# A minibinder at the helix and loop surface of a DUF1893 protein

A phenylalanine on a helix near the target's C terminus lay at the heart of this site, where the binder's first and fourth helices came together. The target was a DUF1893 domain-containing protein from Oscillospiraceae, possibly a single domain of it, and the binder had 92 residues. All structures and effects on binding were computational predictions, not measurements.

Target sequence: MTDAQLHELLKDNGYTLAVLKGDQVVFHSQERGLKPLYQLYRQQPELLRDSVIADKVTGKAAAVLAVLGGAKEVYSDLISEHAFQVLESGGVKTRYGGKAPYIINRTKTGMCPMETLVMDAASPEEGAARLIEFFEGLKEKQNGTEKNERH

Starting binder: NVRDFKEKLYMAAFYLYLKYAKENKNYDEKIDERFKKYGREQGFDVEKIEKKIEKANKKELLYALDMIKEFVDWFPEDSFLYQVLKIILEKV

The two are predicted to dock like this:
Amino acid sequence: MTDAQLHELLKDNGYTLAVLKGDQVVFHSQERGLKPLYQLYRQQPELLRDSVIADKVTGKAAAVLAVLGGAKEVYSDLISEHAFQVLESGGVKTRYGGKAPYIINRTKTGMCPMETLVMDAASPEEGAARLIEFFEGLKEKQNGTEKNERH
Amino acid sequence: NVRDFKEKLYMAAFYLYLKYAKENKNYDEKIDERFKKYGREQGFDVEKIEKKIEKANKKELLYALDMIKEFVDWFPEDSFLYQVLKIILEKV
């Protein structure tokens, strides 16, 4: 599919994220933020392998997951410079409607909070490790605290 | 690092609670104590964080709100932070 076709796919269906294999949508989401892509990476990583990812807004965190998930191509309506560098260095074909220095938060008061978590990661592997530590840590701390307090 | 990010998220949550309590004249000493206990269990310097909250401006409040809206649904639904923050976000 062309850039214009991937843009129209997102626009016409209200998707924020679509994952394609052989021009067929195998996963989609209308949910904003990293969560759908993160959950896909963790729970159904096979859907990312050799895929084309169409993403409305691609930041560094999403780019890290695309590279490690084995995506072959990412199209973005808007991509950050840092995300572009991760995809290019990771050998992922990268196409976009626009490119920005960084992804701005909803109230335009600073950088998107998700981006600040991974901005200074030195590799995709480090970035993913931070994402996993943070998100799984929000859940595991509750369980670990309960076990430690049984005595 | 991840610890610094967790600290910023905790500070944002605590700030939003204190702002909510002040605006609604609904300060709850037990909720405040639970925030402090949570922060200490995470290894944060709660007194330092409280001082930063006292100095926070409107731009930092709006950023804290965005941060919490981004991450609140990642917390377990039976957790203290989830329950308190969902109530606050419904009134904001």

That phenylalanine was target F134. Binder helix 4 ran past it, reaching from the target's N105–T109 loop to its K35 and Y38. Each round mutated the working design, the best binder so far, and was compared with it.

## Helix 4 and its surroundings

Round 1 changed L to M at position 81, in helix 5, where the leucine had no steady target contact. The mutation was predicted to be an improvement and was kept. The methionine made no steady contact either, so the interface did not explain the gain.

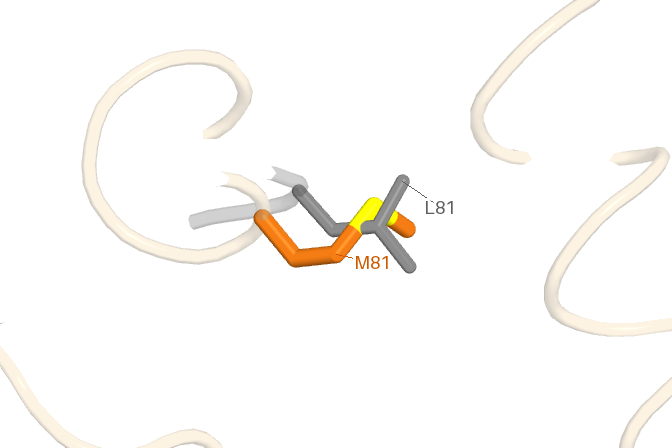
L to M at position 81, with the old side chain gray, the new one orange and no target residue (blue in these close-ups) near enough to draw. Each close-up shows one of several predicted models, with close polar atoms joined by dashes; a bond that most other predictions lack is treated as absent in the text.

Round 2 combined Y to D at position 63, D to A at 66 and W to F at 74. Y63 had lain against target N105, G110 and P113 and hydrogen-bonded to the M111 backbone. D66 had hydrogen-bonded to target N105 and T107, and W74 had rested on target K35, Y38 and F135. In the model, the binder appeared to bind more tightly, and all three mutations were carried forward. D63 hydrogen-bonded to target T109, A66 sat against N105 and T107, and F74 added L34 to the tryptophan's partners. Smaller side chains may have let the helix settle closer, though none could be credited alone.

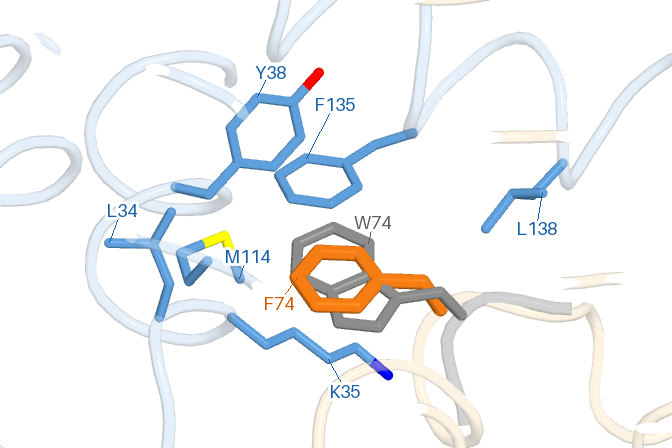
W to F at position 74, with target L34, K35, Y38, M114, F135 and L138.

Round 3 changed F to M at position 71, whose ring had nestled among target P113, M114, F134 and F135. The predicted bond with the target was far weaker than in the working design. Methionine lost F135, the binder shifted, and its L62 left target T107. A flexible chain probably could not fill this hydrophobic patch as a flat ring did.

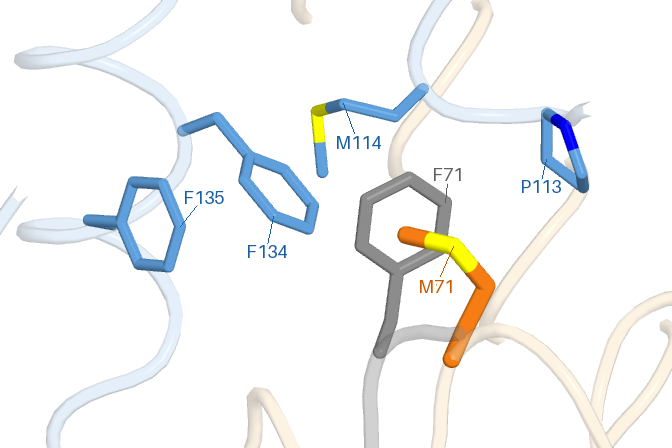
F to M at position 71, with target P113, M114, F134 and F135.

Round 4 paired K to E at position 69, which had touched target R106, with F to N at position 71, in the same hydrophobic patch. Predicted binding trailed that of the working design by a wide margin. The binder could not be placed reliably. A polar amide among nonpolar residues was a plausible cause, although the glutamate may have contributed.

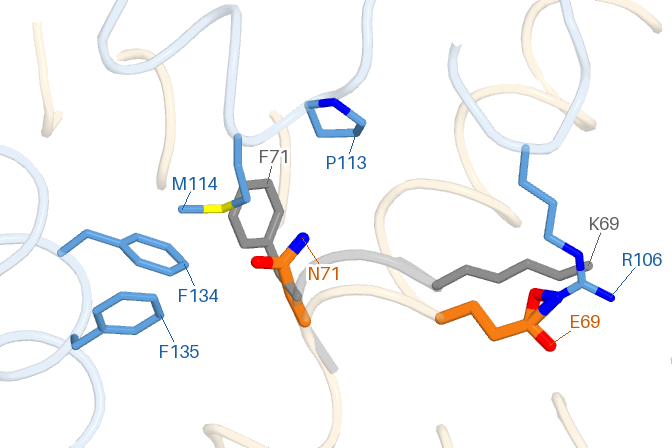
K to E at position 69 and F to N at 71, with target R106, P113, M114, F134 and F135.

## The flanks of the interface

Round 5 changed E to W at position 41 and D to N at 78, neither previously in steady contact with the target. The variant was predicted to be strongly affinity-lowering. W41 reached target K141 and G144, while N78 stayed clear. Other contacts formed with the target's C-terminal region, so the contacts gave no evident reason for the loss.

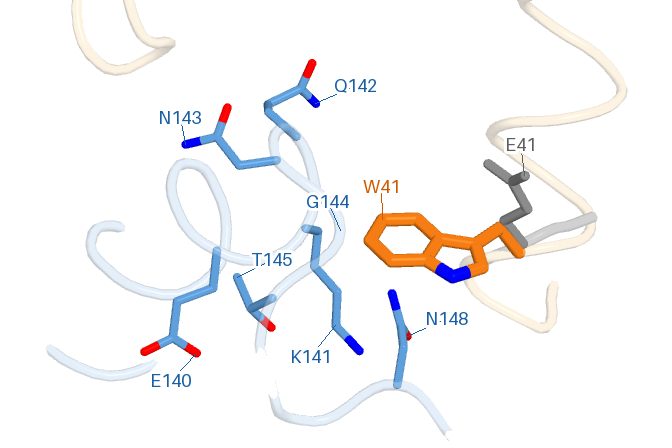
E to W at position 41, with target residues E140 to T145 and N148.

Round 6 brought F to I at position 5, Q to E at 42 and F to Q at 75. F5 had covered target P113, T116, L117 and F134, Q42 had grazed K141, and F75 had leaned on L138. With these in place, computed binding fell steeply. No dependable binding mode emerged. A branched isoleucine may have fitted poorly, or glutamine may have deprived target L138 of a nonpolar partner.

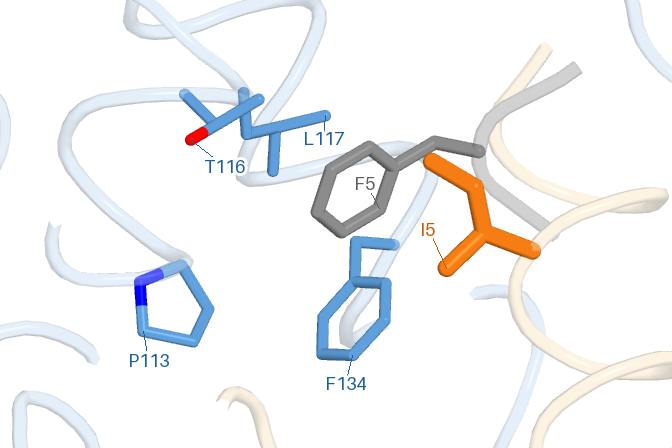
F to I at position 5, with target P113, T116, L117 and F134.

Round 7 changed Y to Q at position 38, K to L at 69 and F to L at 75. The old residues had brushed target Q142, contacted R106 and rested on L138, respectively. The combination was a likely setback for predicted binding. Both leucines kept their predecessors' partners, and Q38 had no steady contact. The smaller side chain at 75 perhaps covered target L138 less well, but the cause remained unresolved.

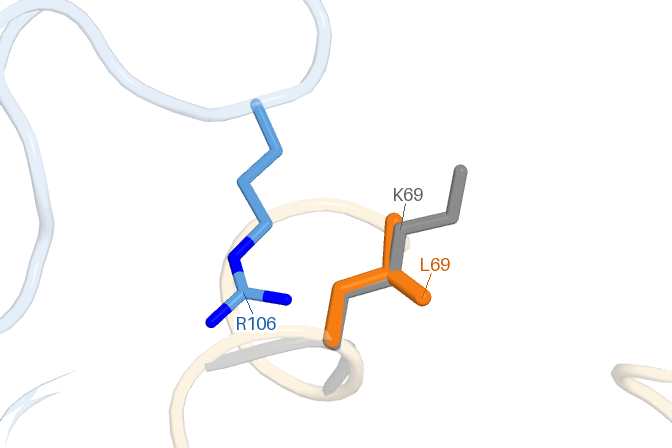
K to L at position 69, with target R106.

Round 8 changed E to K at position 23, a helix 1 residue clear of the target. The modelled binder appeared to bind about as tightly, and the mutation was not kept. The lysine also stayed clear, which probably explained why the charge reversal mattered little.

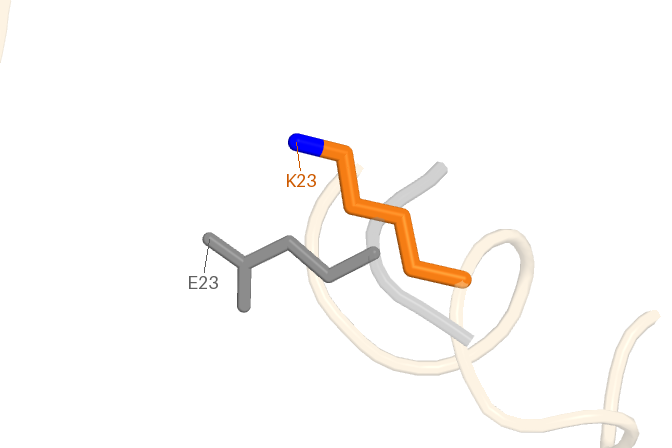
E to K at position 23, with no target residue near enough to draw.

Round 9 combined K to R at position 6, Y to K at 38 and P to Y at 76. K6 had lain on target F134, binder Y38 had brushed Q142, and P76 had met K139 and Q142. The computed bond was much weaker than in the working design. R6 traded target F134 for a hydrogen bond to the E133 backbone, K38 had no steady partner, and Y76 kept only K139. Lost packing or a loop loosened by removing proline could have been responsible.

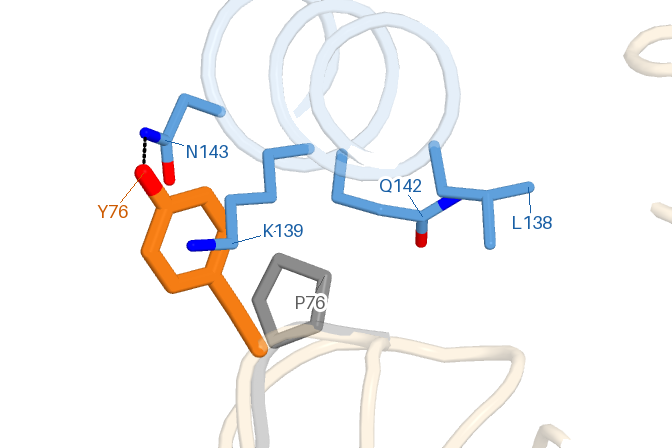
P to Y at position 76, with target L138, K139, Q142 and N143.

## The central patch and its rim

Round 10 changed K to D at position 69, E to M at 70 and F to I at 74. K69 had touched target R106, while E70 had formed a salt bridge with it and lain along C112, P113 and M114. F74 had contacted target L34, K35, Y38 and F135. Predicted binding lagged far behind that of the working design. The binder's position became uncertain, plausibly because the salt bridge and an aromatic ring were removed together.

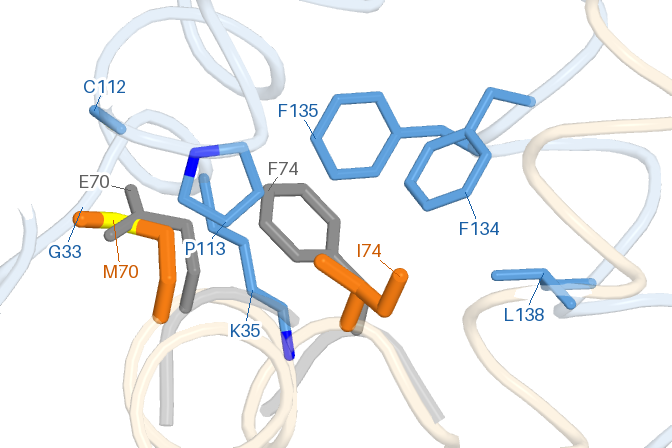
E to M at position 70 and F to I at 74, with target G33, K35, C112, P113, F134, F135 and L138.

Round 11 changed only E to D at position 70, the salt-bridge partner of target R106. The variant was classed as sharply affinity-lowering in the prediction. Again, no trustworthy placement was found. Aspartate kept the charge but was one methylene shorter, suggesting that this position needed reach as well as charge.

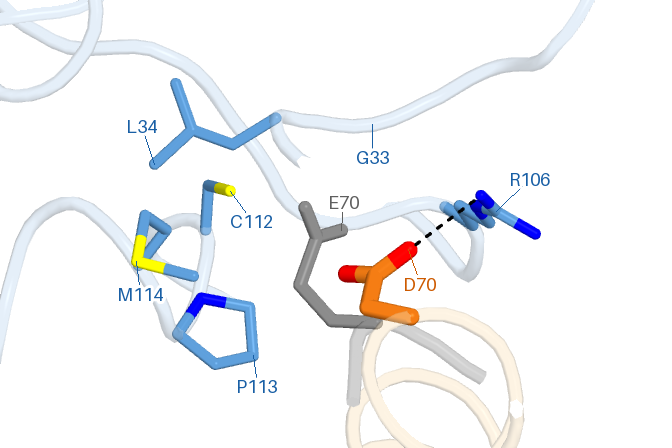
E to D at position 70, with target G33, L34, R106, C112, P113 and M114.

Round 12 joined Y to G at position 38, which had skimmed target Q142, with F to M at position 71, in the hydrophobic patch. With both in place, predicted binding dropped heavily. G38 made no steady contact, and M71 again missed target F135. The resemblance to round 3 suggested that losing the ring was sufficient.

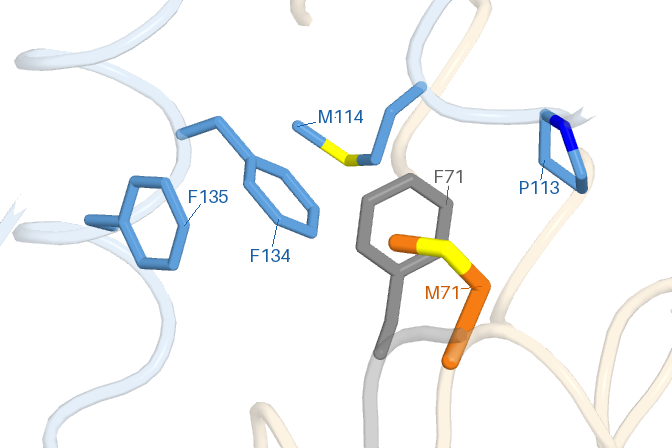
F to M at position 71, with target P113, M114, F134 and F135.

## Helix 1 and the outer contacts

Round 13 changed F to M at position 5, which had covered target P113, T116, L117 and F134, and K to N at 19, which had no steady contact. The pair was computed to be an improvement, and both were retained. M5 kept all those partners except P113, and N19 stayed off the target. Unbranched methionine may have adapted to this surface better than a ring or a branched chain, although its effect was not isolated.

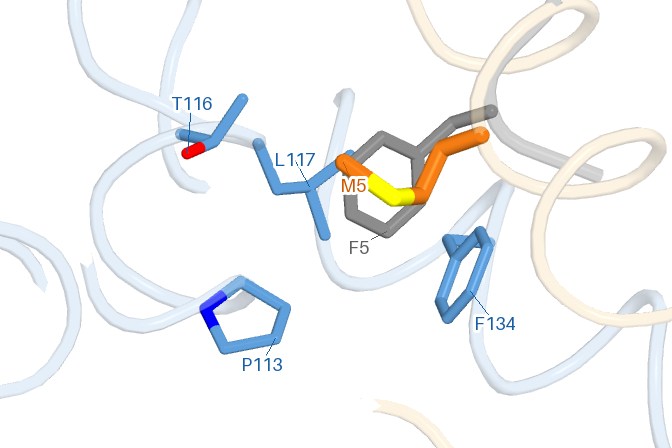
F to M at position 5, with target P113, T116, L117 and F134.

Round 14 combined E to L at position 41, L to Q at 62 and F to L at 74. E41 had lacked a steady partner, L62 had lain against target T107 and T109, and F74 had spanned target L34, K35, Y38, M114 and F135. The binder appeared to bind far less tightly in the model. It shifted, with Q62 leaving the target loop, L74 touching only F134 and F135, and L41 making a backbone hydrogen bond with K141. Both ends of the helix 4 contact had probably loosened.

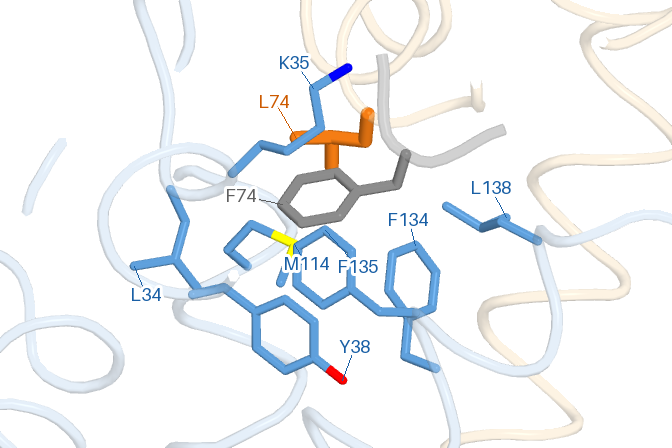
F to L at position 74, with target L34, K35, Y38, M114, F134, F135 and L138.

Round 15 changed R to E at position 3 and D to N at 78, both without steady target contacts. The predicted bond was about as strong as in the working design, which stayed unchanged. E3 lay near the like-charged target E133, and N78 grazed N143, apparently at little net cost. This pointed to the tryptophan as the likelier cause of the loss in round 5.

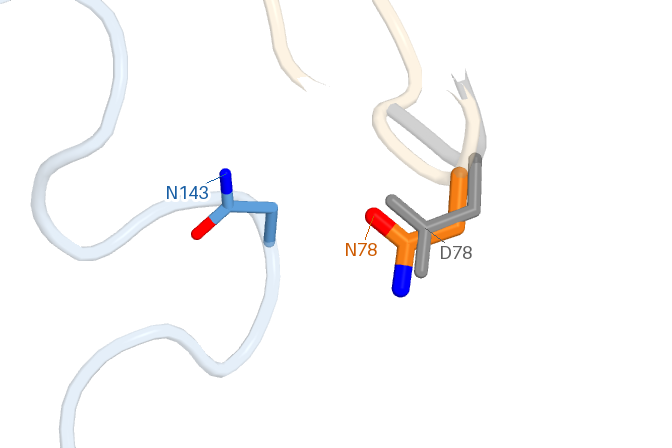
D to N at position 78, with target N143.

## What the predictions favored

The best design overall came from round 13 and carried the mutations of rounds 1, 2 and 13. Its interface was modelled with confidence, and its predicted binding far exceeded that of the starting binder.

Final binder: NVRDMKEKLYMAAFYLYLNYAKENKNYDEKIDERFKKYGREQGFDVEKIEKKIEKANKKELLDALAMIKEFVDFFPEDSFMYQVLKIILEKV

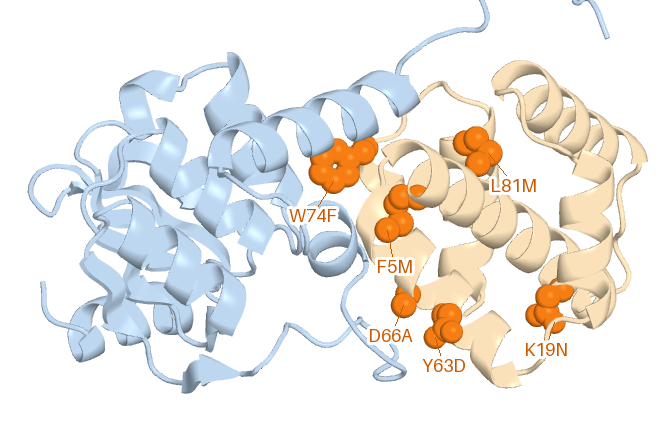
The final complex, with the target pale blue, the binder pale orange and side chains that differ from the start as orange spheres.

The predictions most clearly favored two binder residues: phenylalanine at 71, against target P113, M114, F134 and F135, and glutamate at 70, long enough to pair with target R106. Evidence from combined mutations also favored phenylalanine at 74 beside target K35 and Y38, methionine at 5 against L117 and F134, and phenylalanine at 75 on L138. Along the target's N105–T109 loop, the preferred set was a nonpolar leucine at 62, a hydrogen-bonding aspartate at 63 and a small alanine at 66.

The changes to avoid were removing the ring at 71 and shortening the acid at 70. Less certainly, the predictions disfavored aliphatic residues at 74, polar ones at 62 or 75, replacement of binder K6 or P76, and large hydrophobic residues at 41.